A tryptophan on a helix of the target, a bacterial JAB domain-containing protein, marks the site considered here, which also takes in a loop bearing an isoleucine and two aspartates. The binder is a 121-residue nanobody. All structures are computed, and each outcome reflects a prediction about the interface, not a measured affinity.

Target sequence: MNFRIDSDGLLKISEKALSVLQQYRQVGSRDKEAGGVLLGRYIQSSRDIVVDLVTHPMKHDIRKRYFFKKCREDHQNIVQTLWEESDGTCNYLGEWHSHPETFPSPSSHDIKEWKKVIEHTICDSDKLFFIIVGTKSIDVWVGCRTSLEIKKMIRC

Starting nanobody: QVQLVESGGGLVQAGGSLRLSCAASGFGNSINSMWWYRQAPGKEREWVAAITWSGGRTWYADSVKGRFTISRDNAKNTVYLQMNSLKPEDTAVYYCNVQLPPAGLGDNGYWGQGTQVTVSA

The two are predicted to dock like this:
């Protein structure tokens, strides 16, 4: 599943990452909101970015029908471990969460939280990615650090 | 032992300039980014500027964009904040912060002791 970053690059969601995202669709009326972080690589030969995997909801995360708050320490331990095992090539790329709607848009709370992430996460990339998993959709937003804008990405 | 030492603060008239420095030691080659924050009396600490160590990419808060410039000297493990067109509202204690890799959710940061900047009308 690919999304256009700019004229020269794609965000590519791997089958492994996609499989996890699809597991957490809120298709049941009592399914709790899920979320986690995106991890992957900047491709040396292009402007492409690959989401190799995503973290799952973890034991200390707070999960309700319309609310998800990750335990930052638990997810950061995974980020740290994979960064070390990959010799620094597997990096934090952004975050994901689910919505119980078919084709959800981000809430005002989502936008506020995404702006905090954009402002406080400093990396060599000028972009961070945010995935919303609906019951029949997966859509991506990009946060641009230089402009501080958040835009919905186009699937291609 | 890790250390962060800020310098270059002082008293300056509005419209003036100052250059802050922050020297980092004891981190080896393990710096992800360096940051400047500021805190005025009775206010929360706020982010001002940041630079990545490896790529040299920079970010600025809206309140300082176009007036402040962050830069680095990797050989000296030092970050600088050039502050131009200073205003009284820029009066604060300015703090250096170092973030360790990987970039992400963690508070792998170290703080300096701060340097006072005072801008008089």
């Amino acid at each position: 599943m690919n999304f256009r970053i700019d004229s020269d690059g794609l965000l590519k969601i791997s089958e492994k990452a996609l499989s996890v995202l699809q597991q957490y669709r809120q298709v049941g009326s009592r399914d709790k909101e899920a979320g986690g972080v995106l991890l992957g690589r900047y491709i040396q030969s292009s402007r492409d970015i690959v989401v190799d995997l995503v973290t799952h909801p973890m034991k200390h995360d707070i999960r309700k029908r319309y609310f998800f708050k990750k335990c930052r320490e638990d997810h950061q331990n995974i980020v740290q471990t994979l960064w070390e095992e990959s010799d620094g090539t597997c990096n934090y790329l952004g975050e994901w969460h689910s919505h119980p709607e078919t084709f959800p848009s981000p809430s005002s709370h989502d936008i506020k939280e995404w702006k905090k992430v954009i402002e406080h996460t400093i990396c060599d990339s000028d972009k961070l990615f945010f995935i919303i998993v609906g019951t029949k959709s997966i859509d991506v937003w990009v946060g641009c650090r230089t402009s501080l804008e958040i835009k919905k990405m186009i699937r291609c | 032992q890790v250390q962060l030492v800020e310098s270059g603060g002082g008293l300056v008239q509005a419209g003036g300039s100052l250059r802050l420095s922050c020297a980092a030691s004891g981190f080896g080659n393990s710096i992800n980014s360096m940051w400047w924050y500021r805190q005025a009396p009775g206010k929360e600490r706020e982010w001002v500027a940041a630079i990545t160590w490896s790529g040299g990419r920079t970010w600025y808060a809206d309140s300082v964009k176009g007036r402040f410039t962050i830069s680095r000297d990797n050989a000296k493990n030092t970050v600088y904040l050039q502050m131009n067109s200073l205003k009284p509202e820029d009066t604060a204690v300015y703090y250096c912060n170092v973030q360790l890799p990987p970039a992400g959710l963690g508070d792998n940061g170290y703080w300096g002791q701060g340097t006072q900047v005072t801008v008089s009308a």

Numbering runs sequentially along each chain and follows no antibody scheme. In the starting model, CDR1 and CDR2 meet the target loop from Ile122 to Asp126, while CDR3 lies against the target helix from Arg72 to Trp83. Each variant carries an edit to the nanobody and is compared with the parent, the best design at that point.

For Gly55Arg, the predicted binding verdict is neutral. This CDR2 position hydrogen bonds to target Asp124 through its backbone, which arginine can do as well as glycine. The new side chain adds packing on Asp124 and binder Arg57 gains a bond to the target Ser125 backbone, but binder Trp35 leaves target His120. The edit is not kept.

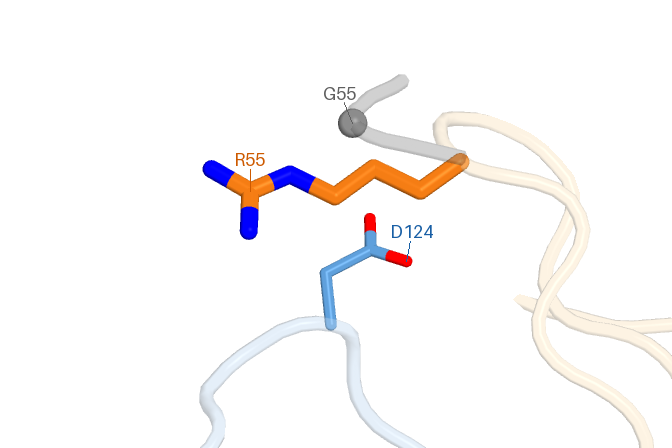
Gly55Arg beside target Asp124, with the old side chain in gray, the new one in orange and target residues in blue. In every panel, a dashed line is a polar contact in that particular model; the description keeps to bonds found in a majority of the models.

Computed against the parent, Trp59Gln is flat for binding. The CDR2 tryptophan rests on target Ile122 and Arg145, whereas glutamine hydrogen bonds to Arg145 and to the backbones of target Ile118 and Arg145. Polar contacts appear to compensate for the lost ring, and the parent stands.

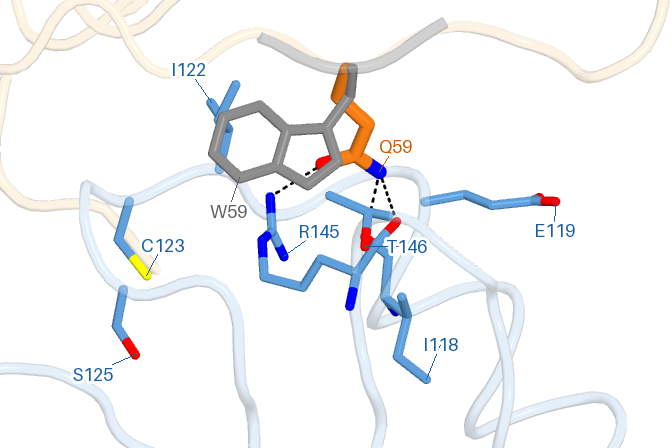
Trp59Gln with target residues including Ile118, Ile122 and Arg145.

In the Leu105Thr variant, modelled recognition of the target is intact. The CDR3 leucine sits among target Val37, Lys70, Arg72, His75, Gln76 and Tyr92. Threonine retains this packing except at Tyr92, and its hydroxyl bonds to target Lys70 and Glu95. A backbone bond to Arg72 and some CDR2 contacts disappear, suggesting an even trade, and leucine stays.

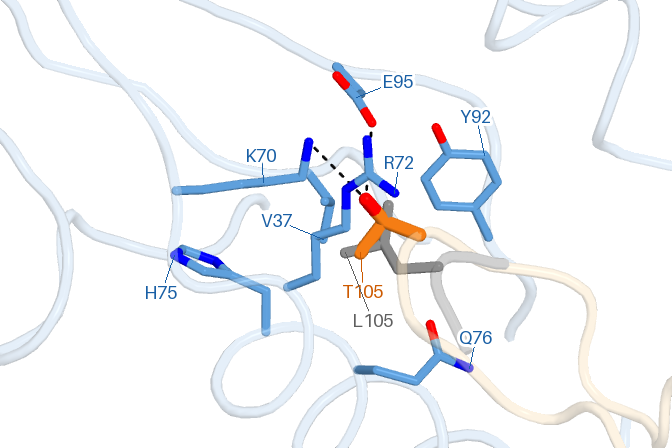
Leu105Thr among target Val37, Lys70, Arg72, His75, Gln76, Tyr92 and Glu95.

Relative to the parent, Leu105Glu makes the predicted interaction weaker. The variant cannot be placed reliably on the target, so its contacts are unknown. Since both leucine and threonine are accommodated, the likely difficulty is burying a negative charge near target Glu95, despite the neighboring lysine and arginine.

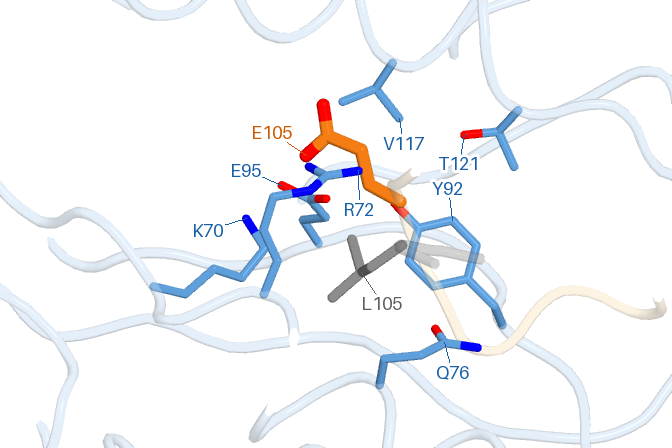
Leu105Glu laid onto the parent's pose, near target Lys70, Arg72, Tyr92 and Glu95.

With the parent as the baseline, Ser54Gly leaves expected affinity about level. Removing this CDR2 hydroxyl removes a hydrogen bond to target Asp124, which glycine only grazes. The bond seems dispensable, perhaps because binder Thr52, Gly55 and Arg57 also engage that aspartate. The starting design remains the parent.

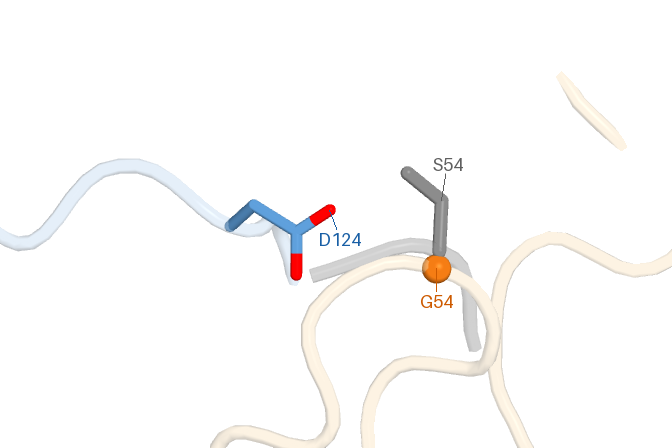
Ser54Gly next to target Asp124.

Pro102Ala can be called neutral for predicted binding. The CDR3 proline lies against target Val79, Gln80 and Trp83, whereas alanine makes only glancing contact. The nanobody shifts, bringing its Asn29 and Ser30 onto target Glu84 while CDR1 gives up contacts with target Ile122 and His120. These changes may cancel, and the edit is not carried forward.

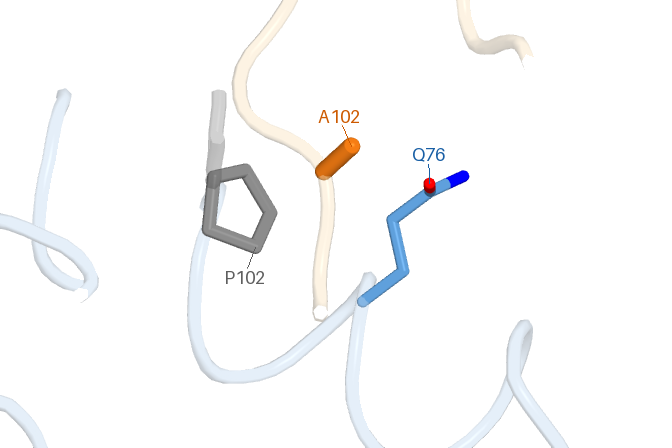
Pro102Ala near target Gln76, with the earlier binder laid onto the new pose.

For Ser54Arg, the computed binding verdict is favorable. In place of the serine's bond to target Asp124, arginine packs against target Trp83 and Gly88 and hydrogen bonds to the backbones of target Asp87 and Gly88. Its length and guanidinium group plausibly let it reach carbonyls that serine cannot. The pose also shifts: binder Asn29 and Ser30 pick up contacts at target Trp83 and Glu84, while some packing on target Ile122 and His120 is lost. This variant becomes the parent.

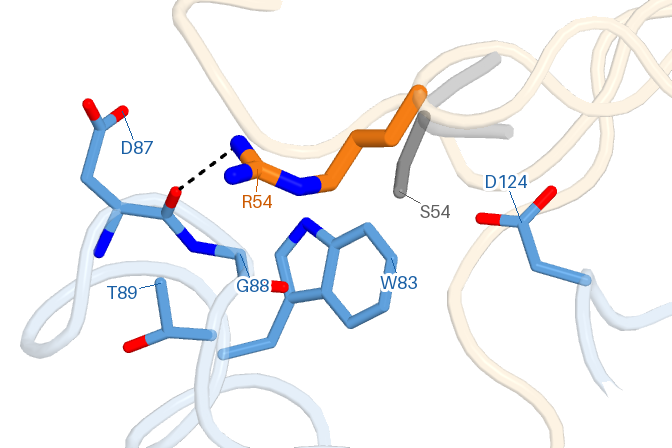
Ser54Arg with target Trp83, Asp87, Gly88 and Asp124, the earlier binder laid onto the new pose.

Computed against this parent, Arg57Gly is strongly negative for binding. The CDR2 arginine forms a salt bridge with target Asp126, lies on target Asp124 and bonds to the backbones of Asp124 and Ser125. No dependable pose emerges with glycine. The arginine's hold on this acidic loop probably outweighs any repulsion from nearby target Arg145.

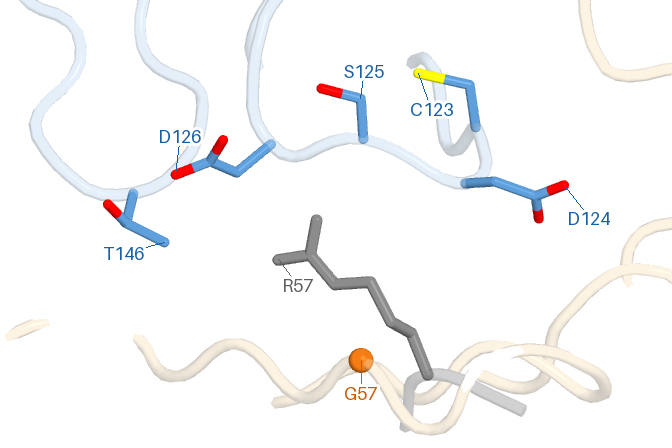
Arg57Gly beside target Cys123, Asp124, Ser125 and Asp126.

In the Ser33Leu variant, predicted recognition is much poorer. The CDR1 serine only brushes target Ile122 in the parent. Leucine might seem a natural partner for isoleucine, yet the variant has no well-defined bound arrangement. There may be too little room for its bulk, although the contacts cannot establish this.

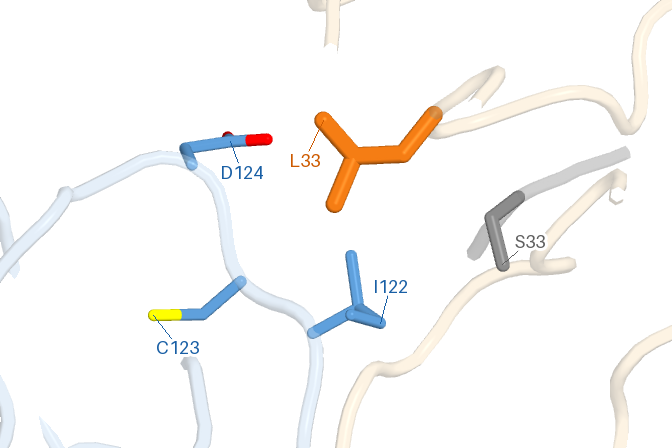
Ser33Leu with target Ile122, Cys123 and Asp124.

Relative to the parent, Gly104Ser makes the modelled interaction neither stronger nor weaker. The CDR3 glycine has only marginal contacts, and serine adds a hydrogen bond to the target His120 backbone. Binder Leu100 and Pro102 also gain contacts on the helix, but binder Asn29, Thr52 and Pro101 lose others. With no apparent net gain, glycine stays.

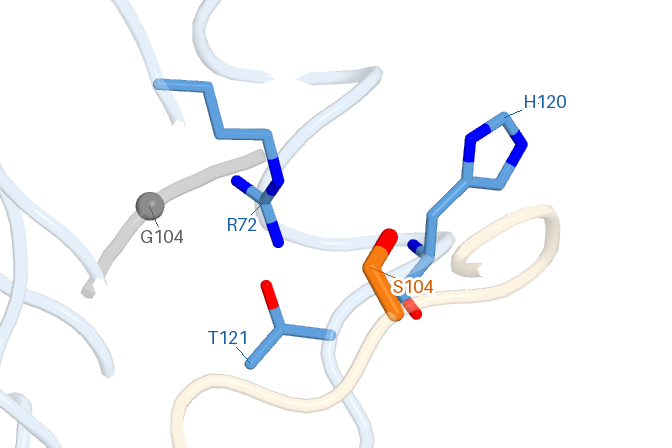
Gly104Ser near target Arg72, His120 and Thr121, with the earlier binder laid onto the new pose.

With the parent as the baseline, Ile31Leu sharply lowers expected affinity. The CDR1 isoleucine scarcely reaches target Trp83, and the variant's placement is uncertain, so direct contacts do not explain the loss. Moving the side chain's branch point may alter the shape of the loop.

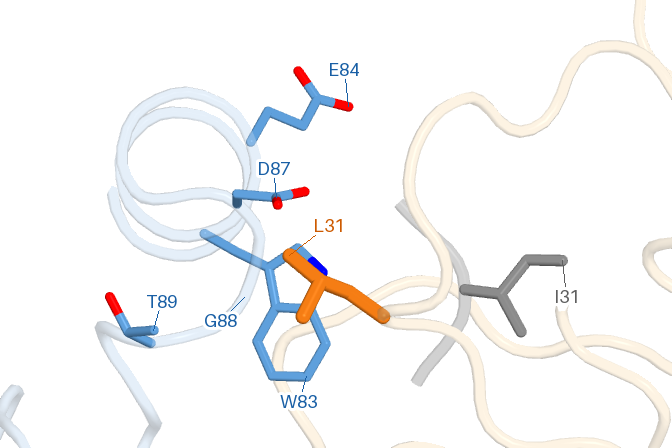
Ile31Leu laid onto the parent's pose, near target Trp83, Glu84 and Asp87.

Asn32Trp can be called a winner for predicted binding, by a wide margin. The CDR1 asparagine hydrogen bonds to the target Ile122 backbone. Tryptophan preserves that bond and adds packing against target Trp83, Asn91, Tyr92 and Cys123. The indole probably suits this spot because it combines a hydrogen bond donor with a broad face for a partly aromatic surface. Elsewhere, binder Ile31 replaces Asn29 in bonding to target Trp83, binder Ser33 returns to target Ile122, and binder Arg54 loses its bond to target Gly88. Asn32Trp/Ser54Arg becomes the parent.

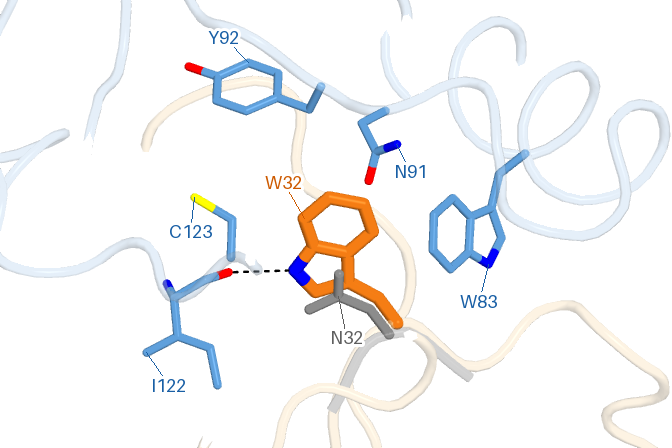
Asn32Trp among target Trp83, Asn91, Tyr92, Ile122 and Cys123.

Computed against the parent that now carries Trp32, Arg57Gly is negative for binding. Glycine offers a backbone bond to target Asp124, but the arginine's packing there and its bonds to the target Asp124 and Ser125 backbones are gone. The penalty is smaller than before and a pose persists, possibly because Trp32 helps anchor the nanobody. Arg57 has no salt bridge in this parent, which suggests that its value goes beyond charge pairing.

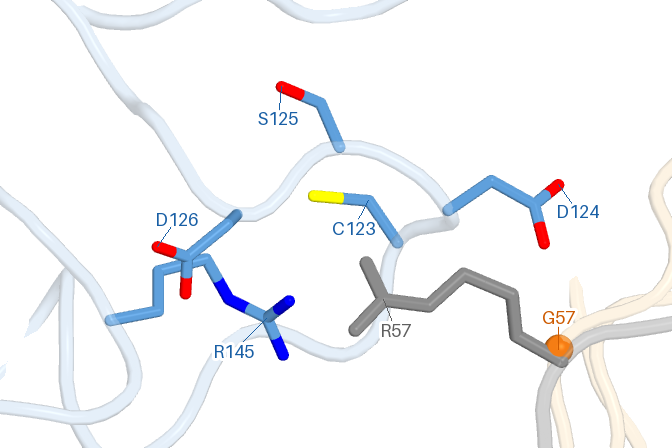
Arg57Gly with target Asp124, Ser125, Asp126 and Arg145.

In the Arg54Gly variant, modelled recognition is far poorer. Glycine cannot supply the arginine's packing on target Trp83 and Gly88 or its bond to the target Asp87 backbone, and no trustworthy pose is found. Glycine is tolerated here in the starting design, so the shifted pose seems to rely on arginine in a way that the original does not rely on serine.

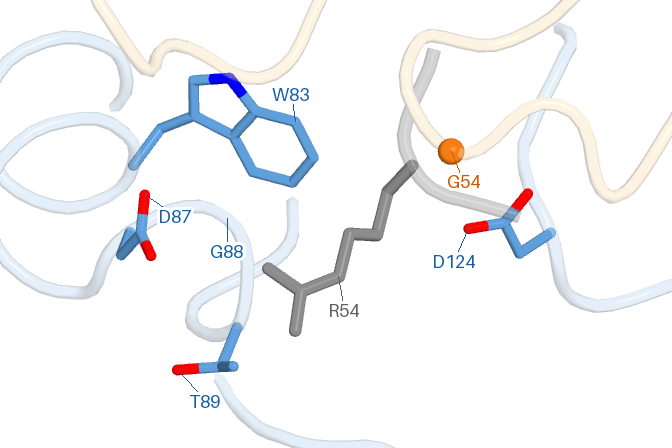
Arg54Gly laid onto the parent's pose, with target Trp83, Asp87, Gly88 and Asp124.

Relative to the parent, Gly56Ser makes the predicted interaction much weaker. The CDR2 glycine hardly meets target Asp124, and serine gains a hydrogen bond to it. Binder Thr52 also gains packing there, but binder Arg54 loses its bond to the target Asp87 backbone. Glycine may permit a turn geometry that positions Arg54, though the contacts alone do not account for so large a loss.

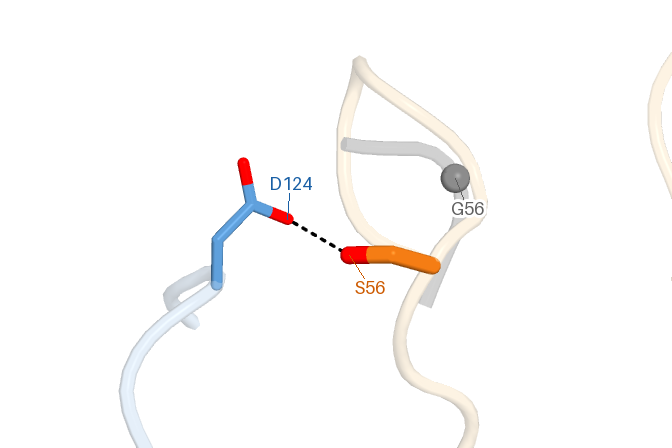
Gly56Ser beside target Asp124.

With the parent as the baseline, Trp32Ala greatly lowers computed affinity. Alanine still touches target Trp83 but gives up target Asn91, Tyr92 and Cys123, along with the bond to the Ile122 backbone. Backbone bonds from binder Ile31 to target Trp83 and from binder Gly104 to target Glu95 also vanish. This supports the inference that the indole both fills space and steadies the surrounding loops.

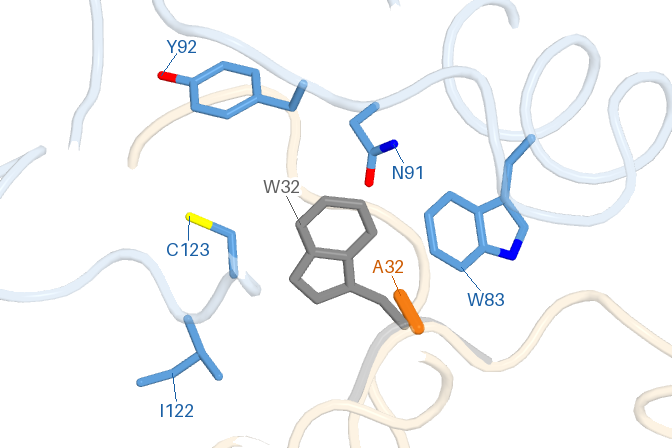
Trp32Ala among target Trp83, Asn91, Tyr92, Ile122 and Cys123.

The best design overall is Asn32Trp/Ser54Arg, which has a confidently modelled interface and is predicted to bind far better than the starting nanobody.

Final sequence: QVQLVESGGGLVQAGGSLRLSCAASGFGNSIWSMWWYRQAPGKEREWVAAITWRGGRTWYADSVKGRFTISRDNAKNTVYLQMNSLKPEDTAVYYCNVQLPPAGLGDNGYWGQGTQVTVSA

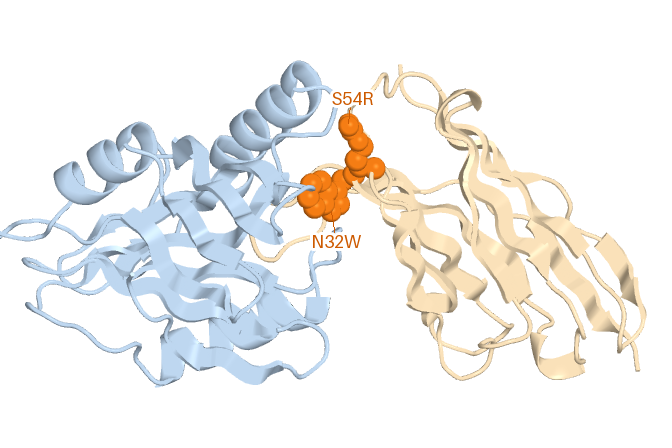
The final complex, with the target in pale blue, the binder in pale orange and the Asn32Trp/Ser54Arg side chains as orange spheres.

The predictions favor a binder that gathers around target Trp83 while holding the target loop from Ile122 to Asp126. At binder position 32 they favor a large aromatic side chain that can also donate a hydrogen bond. At positions 54 and 57 they favor arginine, whose reach allows packing and bonds to the target backbone, at Asp87 for the former and at Asp124 and Ser125 for the latter.

Binder positions 55, 59, 102 and 104 accept the replacements tried, without predicted gain. Position 105 accepts leucine or threonine but disfavors glutamate in the starting pose; in the final model, Leu105 lies instead on target Lys116 and Val117, so that preference may not transfer. The predictions argue against stripping the side chains from binder Trp32, Arg54 or Arg57, and against disturbing their neighbors: Ile31 fares better with its own branching, and Ser33 and Gly56 fare better left small, even where a larger residue offers a new contact.